User: How does this antibody Fv sit on aminodeoxychorismate lyase from Vibrio ishigakensis?

Target: MVLDINNHIVETTMANLFWVKGNTLYTPSIEKAGVAGIARRLVMIDAQNMGLKVIIGEFELDHLLSADQVFITNAILGIAPVTKITHKSFPIGIITRDLQERINSV

Starting design: VH: EVQLVESGGGLVQPGGSLRLSCAASGFSSYTPDFHWVRQAPGKGLEWVASIETVGGRTSYADSVKGRFTISADTSKNTAYLQMNSLRAEDTAVYYCARKGVEEDGGYIILTGFAYWGQGTLVTVSS VL: DIQMTQSPSSLSASVGDRVTITCRASQSSSSYVAWYQQKPGKAPKLLIYSDDDLLSGVPSRFSGSRSGTDFTLTISSLQPEDFATYYCQQSSYSFRRTFGQGTKVEIK

This is the structural model for those sequences.
């Protein structure tokens, strides 16, 4: 999947992709993506500890495109907000910023 | 099979110290947190401390901050609560708890504290 | 911290009655609430998570709901085994957790 982060086009796997609708965090199931990272586990734990619901599974693209916030993870970026997917733009929201602060701090 | 076993409770004088342990078995990689919850005699539940074993992040209730330290040894799947400067109001049964997961229609959903140990009693009395 | 105020602090009811327990958060939050049952001398047991999701193995007579800062646990038809104390719990964005003070349910 090709994403736009701060006007840079980035390719990511589904296992590094997260989105928020209301108070629920979603991420694709790793059985299809094949890789589970430490950052992915920290995001799911931190989101739930913040009081969000966390759901892992298989989702249609339209589910992602209707999200309030989208972000990715990796060892270099930590949490990076996704501002555009195809034709749809996304804001940098408070949940994304709070998780970014939590994950990127010591 | 998921199990939590607390140990290390006992009688201690005010100002003393104790170290509690919580040994865990049967957990998946998606339930790595340990939580301590206490219950004073005849009182309700009070969250005490939490640790995220992936990354080592901790959090504490204000009533214990600066006196208690939560830690974990991931090689032993065990969490610890080091309790210093104990006070009479720390008298309680201390439970270890961990989060669970549910499966629903191909989805995996993180839950609340689905797993609890039997508790270990700490009595702080002169 | 968000304080969770449970009401009532205790109640008595007959088998078959509908019982409602309420938790009120001290301020508005997007955080979800969980509900626990605790019997004397036992560890708490998770019943409901994320406001209204029933944990597997918990009887369907239990349900949860949210309205603003009010969260409710309902037992649609009280059974003898439902004699227990019930607690709500909320987490905040600061990773702090707050339990309500508990509601003791006594069976007549």
């Amino acid at each position: 999947m090709v994403l736009d982060i701060n006007n840079h086009i980035v390719e990511t796997t589904m296992a590094n992709l997260f989105w928020v609708k209301g108070n629920t965090l979603y991420t694709p199931s790793i059985e299809k993506a094949g890789v589970a990272g430490i950052a992915r586990r920290l995001v799911m734990i931190d989101a739930q500890n913040m009081g969000l619901k966390v759901i892992i599974g298989e989702f249609e693209l339209d589910h992602l495109l209707s999200a309030d916030q989208v972000f990715i993870t990796n060892a270099i970026l930590g949490i990076a907000p996704v501002t555009k997917i195809t034709h749809k733009s996304f804001p940098i929201g408070i949940i994304t910023r709070d998780l970014q602060e939590r994950i990127n701090s010591v | 099979e998921v199990q939590l076993v607390e140990s290390g409770g006992g009688l201690v004088q005010p100002g003393g110290s104790l170290r509690l342990s919580c040994a865990a078995s049967g957990f998946s990689s998606y339930t790595p947190d340990f939580h301590w919850v206490r219950q004073a005699p005849g009182k309700g539940l009070e969250w005490v401390a939490s640790i995220e074993t992936v990354g080592g992040r901790t959090s504490y209730a204000d009533s214990v901050k600066g006196r208690f330290t939560i830690s974990a040894d991931t090689s032993k799947n065990t969490a610890y609560l080091q309790m210093n400067s104990l006070r009479a109001e720390d008298t309680a049964v201390y439970y270890c708890a961990r989060k669970g997961v549910e499966e629903d229609g191909g989805y995996i959903i993180l839950t609340g504290f689905a797993y609890w140990g039997q508790g270990t009693l700490v009595t702080v009395s002169s | 911290d968000i304080q969770m105020t449970q009401s009532p602090s205790s109640l008595s009811a007959s088998v078959g009655d509908r019982v409602t327990i309420t938790c009120r958060a001290s301020q508005s939050s997007s955080s979800y609430v969980a509900w626990y049952q605790q019997k004397p001398g036992k560890a708490p047991k998770l019943l409901i998570y994320s406001d209204d999701d029933l944990l597997s193995g918990v009887p369907s007579r239990f349900s949860g709901s949210r309205s603003g800062t009010d969260f409710t646990l309902t037992i649609s038809s009280l059974q003898p085994e439902d004699f227990a104390t019930y607690y709500c719990q909320q987490s905040s964005y600061s990773f702090r957790r707050t339990f309500g003070q508990g509601t003791k349910v006594e069976i007549k």

Expert: Every structure and binding outcome here is computed; none is measured. Numbering is sequential along each chain. Binder residues are marked HC (heavy chain) or LC (light chain), and unmarked residues are the target's.

CDR-H3 runs along the target strand from Lys53 to Gly57, pairing backbones with Val54 and Ile56. CDR-H1 and CDR-H2 cover the helix bearing Leu42, Ile45 and Asp46, while the light chain reaches Asn23, Lys53 and Arg102. This design is the first baseline.

User: Any binding penalty from HC Tyr107 to Asp with LC Ser31 to Gly?

Expert: Yes, a large predicted penalty. HC Tyr107 rests on Ile55, Gly57 and Phe59, and LC Ser31 hydrogen-bonds to the Met50 backbone. The variant has no reliable pose. A small, charged aspartate probably suits that hydrophobic patch poorly, though either mutation could be responsible.

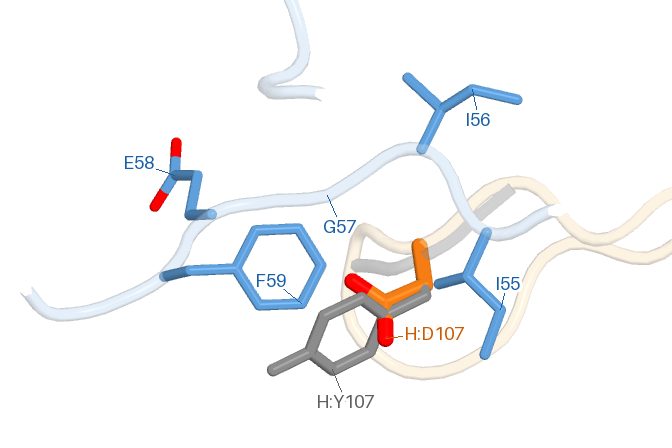
HC Tyr107 to Asp near Ile55, Gly57 and Phe59, with the old side chain gray, the new one orange and target residues blue. Each close-up shows one of several predicted models, with close polar atoms joined by dashes; only those that persist from model to model count as bonds in the text.

User: Evaluate the effect on affinity of HC Tyr30 to Arg, HC Gly106 to Lys and LC Tyr32 to Gln.

Expert: Predicted affinity falls sharply. In the baseline, HC Tyr30 contacts Met44, HC Gly106 grazes Ile56 and Gly57, and LC Tyr32 lies against Asn23, Leu52 and Lys53. The variant cannot be placed with confidence, so the cause is unclear.

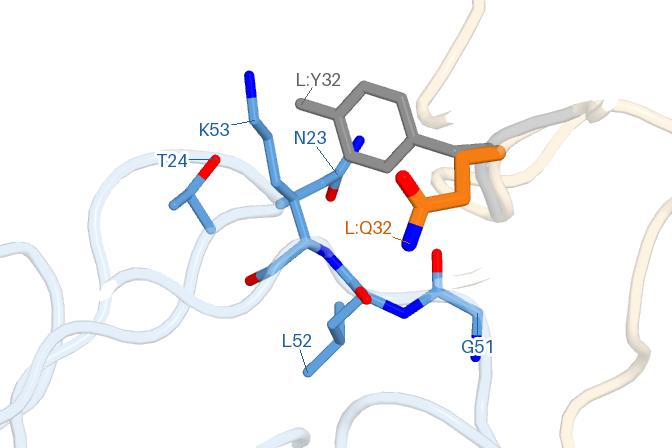
LC Tyr32 to Gln, laid onto the earlier pose, near Asn23, Leu52 and Lys53.

User: Can you tell me how binding shifts, if at all, with HC Gly106 to Val and LC Ser30 to Lys?

Expert: It shifts downward in the prediction, with no dependable pose. LC Ser30 normally touches Asn23 and bonds to it through the backbone. HC Gly106 hardly meets the target, but may allow a loop shape that branched valine resists. The two effects cannot be separated.

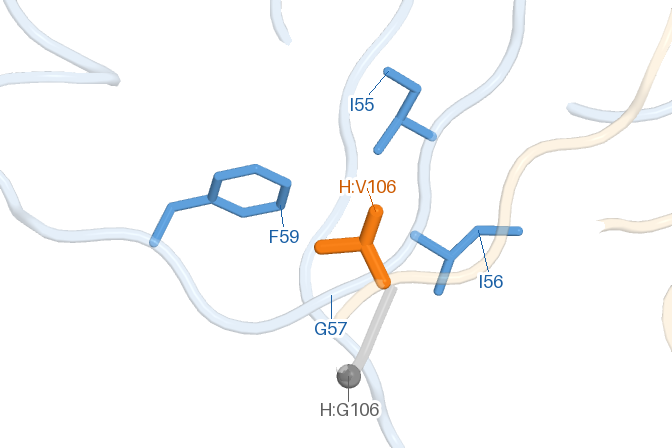
HC Gly106 to Val beside Ile56 and Gly57.

User: Would HC Gly55 to Tyr with LC Tyr93 to Ser strengthen the grip?

Expert: Yes, predicted binding strengthens greatly, and this becomes the baseline. Where glycine only brushes Leu42, HC Tyr55 packs against Leu42 and Val106. LC Ser93 gives up the tyrosine's contacts with Met50 and Ile95 but keeps the backbone hydrogen bond to Arg102. Covering more hydrophobic surface with HC Tyr55 plausibly helps, but the pose also shifts, and neither mutation is tested alone.

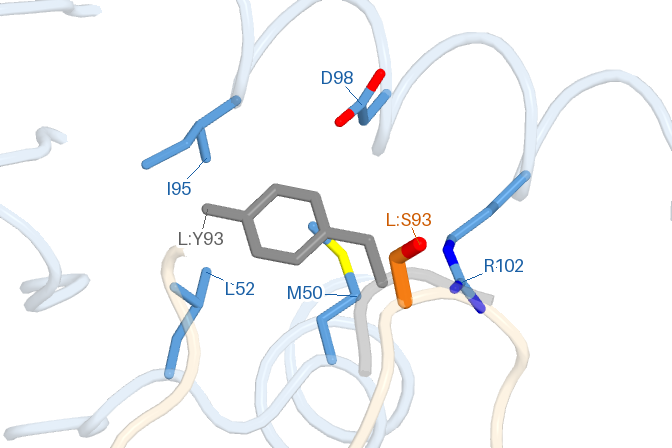
LC Tyr93 to Ser near Met50, Ile95 and Arg102.

User: Does HC Thr111 to Glu carry a binding penalty?

Expert: Yes, a heavy one is predicted. The threonine sits against Lys53, whereas glutamate forms no salt bridge there and only skims Gln48 and Leu52. The hydrogen bond from the HC Tyr30 backbone to Gln48 also goes. A longer side chain with an unpaired charge seems to fit badly here.

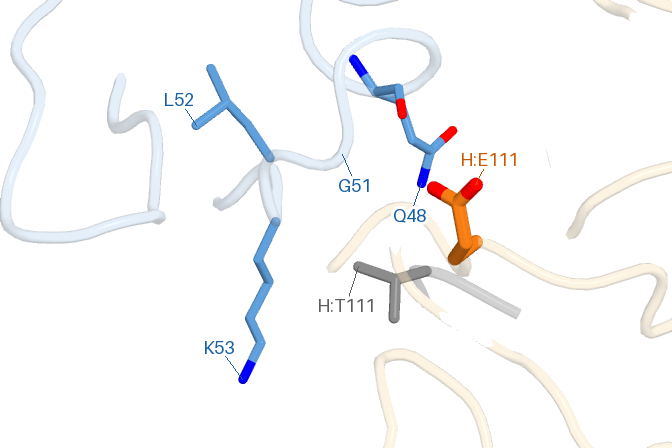
HC Thr111 to Glu near Gln48, Leu52 and Lys53.

User: Evaluate HC Arg57 to Lys together with HC Ile109 to Pro.

Expert: Computed affinity drops steeply, and no trustworthy pose emerges. In this baseline, HC Arg57 forms a salt bridge with Asp46, while HC Ile109 touches Gln48, Val54 and Ile56 and pairs backbones with Val54. Lysine keeps the charge, but proline lacks a backbone NH and could disrupt strand pairing, making it the likelier suspect.

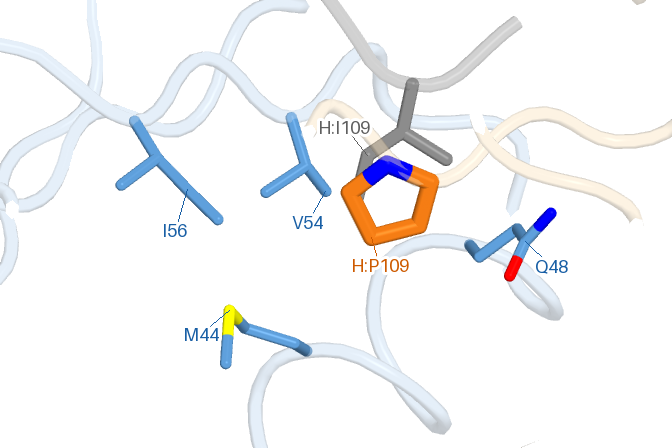
HC Ile109 to Pro near Gln48, Val54 and Ile56.

User: How does binding shift with HC Thr31 to Ser, HC Val54 to Thr and HC Tyr55 to Thr?

Expert: Far downward, by prediction, leaving the pose uncertain. HC Thr31 is only marginally in contact with Gln48, but HC Val54 leans on Arg41 and HC Tyr55 covers Leu42 and Val106. Two threonines make that loop tip smaller and more polar, which may undermine its packing.

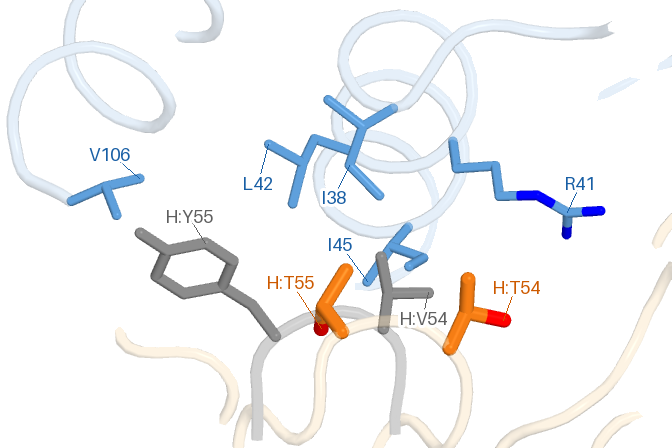
HC Tyr55 to Thr and HC Val54 to Thr near Arg41, Leu42 and Val106.

User: Would HC Ile108 to Pro with LC Ser50 to Arg tighten the hold?

Expert: No, the modelled hold is much weaker. The binder adopts a different pose, with HC Pro108 against Arg41, Met44 and Ile45, whereas the isoleucine lies on Ile55. LC Ser50 grazes Lys53, and its arginine replacement finds no stable partner. Proline may distort the loop, or arginine may be repelled by Lys53.

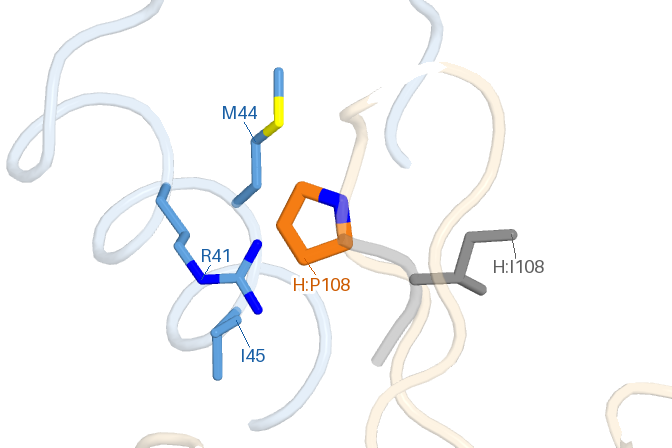
HC Ile108 to Pro near Arg41, Met44 and Ile45, with the old binder laid onto the new pose.

User: Any penalty from LC Tyr32 to Gly?

Expert: None is predicted, and no bonus either, so the baseline stays. Packing with Asn23, Leu52 and Lys53 disappears, as does a hydrogen bond to Thr24, but the backbone bond to Gly51 survives. The ring appears dispensable, perhaps because contacts elsewhere rearrange to compensate.

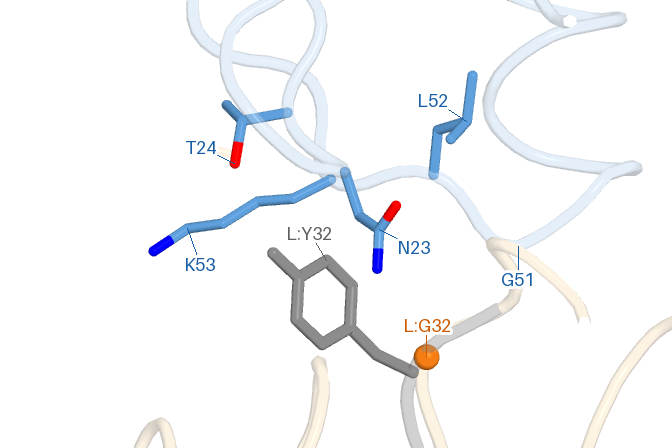
LC Tyr32 to Gly near Asn23, Gly51, Leu52 and Lys53.

User: Evaluate the effect of LC Ser91 to Asp on affinity.

Expert: Predicted affinity increases, making this the baseline. Both residues make only glancing contact around Asn49 and Gly51, so local contacts do not explain the gain. It may be indirect: HC Tyr107 settles onto Ile55, Gly57 and Phe59, although HC Lys99 loses hold of Gln48.

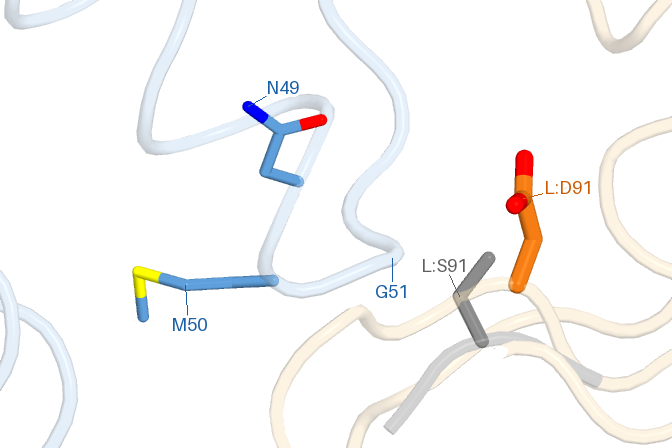
LC Ser91 to Asp near Asn49, Met50 and Gly51.

User: Which way does binding move, if at all, with HC Val54 to Trp, HC Tyr55 to Trp and HC Arg57 to Gly?

Expert: Strongly downward in the model, and the pose shifts. HC Trp54 keeps the valine's contact with Ile45 but trades Leu42 for Arg41. HC Trp55 retains Leu42 and loses Val106. HC Gly57 gives up both the Asp46 salt bridge and packing on Val106. Crowding and the lost charge pair could each contribute.

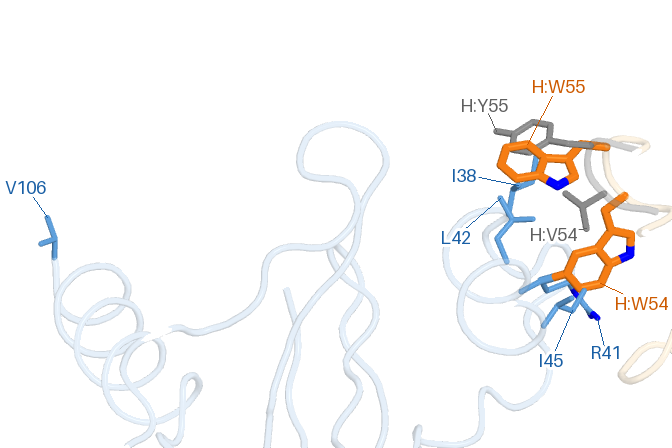
HC Val54 to Trp and HC Tyr55 to Trp near Arg41, Leu42, Ile45 and Val106.

User: Would HC Pro32 to Asp, HC Glu52 to Asp and LC Ser31 to Arg strengthen the grip?

Expert: Yes, the predicted grip is stronger, and all three enter the baseline. Both heavy-chain positions stay against Ile45, and HC Asp32 adds a salt bridge with Arg41. LC Arg31 pairs with Asp98, where serine merely brushes Met50 and Gly51. Complementary charges are a plausible reason, though no single mutation can take the credit.

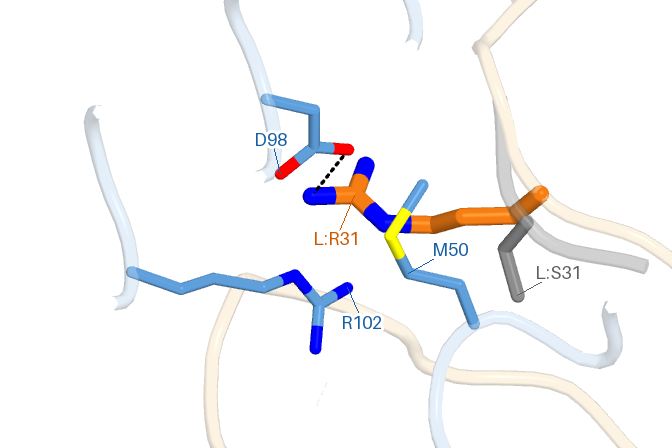
LC Ser31 to Arg near Met50, Asp98 and Arg102, with the old binder laid onto the new pose.

User: Any binding cost from HC Ile108 to Phe, LC Ser50 to Asp and LC Phe95 to Leu?

Expert: Yes, a cost is predicted. HC Phe108 preserves the packing and backbone bond with Ile56, and LC Asp50 touches Lys53 as serine does. However, LC Leu95 contacts Asn49 instead of Arg102, and LC Arg31 loses its bridge to Asp98. Those losses may be the cause, since an aromatic ring is a good partner for arginine.

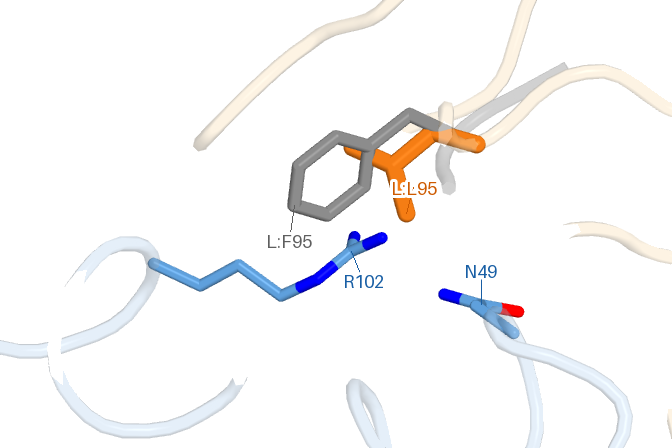
LC Phe95 to Leu near Asn49 and Arg102, with the old binder laid onto the new pose.

User: Evaluate HC Ile108 to Leu by itself.

Expert: There is no discernible effect on predicted affinity, and the baseline is unchanged. Leucine packs against Ile56 and keeps the backbone hydrogen bond, just like isoleucine. Either aliphatic shape apparently serves.

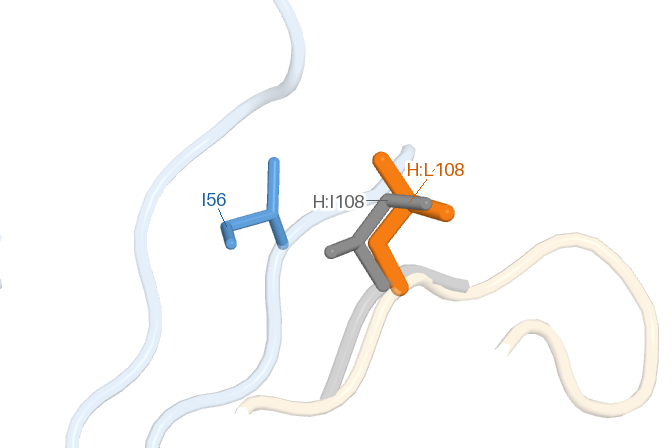
HC Ile108 to Leu beside Ile56.

User: Can you tell me how binding shifts with HC Arg57 to Leu, LC Tyr49 to Trp and LC Asp91 to Asn?

Expert: The prediction shifts downward. HC Leu57 loses the Asp46 salt bridge and scarcely reaches Leu42 and Val106. LC Asn91 moves from Asn49 to Met50 and Gly51. In the framework, LC Trp49 gains contacts with Gly51, Leu52 and Lys53 that tyrosine lacks, but these seemingly fail to offset the losses.

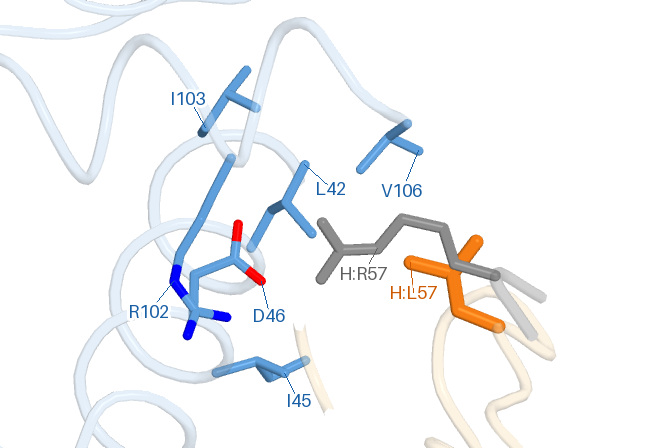
HC Arg57 to Leu near Leu42, Asp46 and Val106.

User: Which design comes out best, and what does this target want?

Expert: The best carries HC Pro32 to Asp, HC Glu52 to Asp, HC Gly55 to Tyr, LC Ser31 to Arg, LC Ser91 to Asp and LC Tyr93 to Ser. Its interface is confidently modelled, and its predicted binding is far better than the starting design's.

Final design: VH: EVQLVESGGGLVQPGGSLRLSCAASGFSSYTDDFHWVRQAPGKGLEWVASIDTVYGRTSYADSVKGRFTISADTSKNTAYLQMNSLRAEDTAVYYCARKGVEEDGGYIILTGFAYWGQGTLVTVSS VL: DIQMTQSPSSLSASVGDRVTITCRASQSSSRYVAWYQQKPGKAPKLLIYSDDDLLSGVPSRFSGSRSGTDFTLTISSLQPEDFATYYCQQDSSSFRRTFGQGTKVEIK

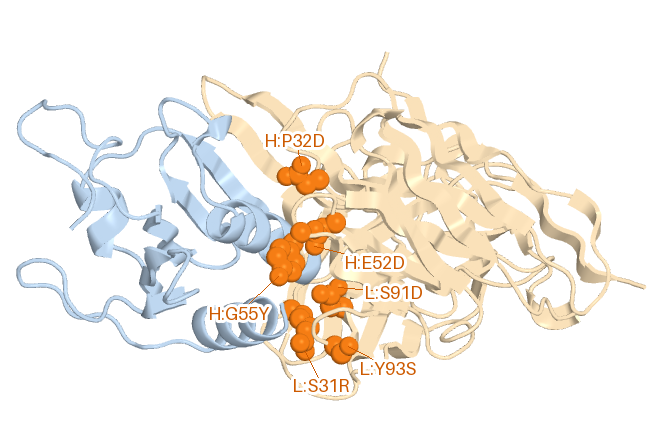
The whole final complex, with the target pale blue, the binder pale orange and side chains that differ from the start as orange spheres.

The predictions favor a CDR-H3 that pairs backbones with Val54 and Ile56, with aromatic HC Tyr107 over Ile55 and Phe59, an aliphatic residue at HC 108 and a small, neutral one at HC 111. They favor HC Val54 and HC Tyr55 covering the hydrophobic surface around Leu42, and LC Phe95 against Arg102. Charges do best when matched: HC Asp32 with Arg41, HC Arg57 with Asp46 and LC Arg31 with Asp98. Aspartate is also preferred to serine at LC 91, while the LC Tyr32 ring is optional.

They disfavor glutamate at HC 111. From combined mutations, and so less certainly, they also argue against proline at HC 108 or 109, paired threonines or tryptophans at HC 54 and 55, and replacing HC Gly106 or HC Arg57.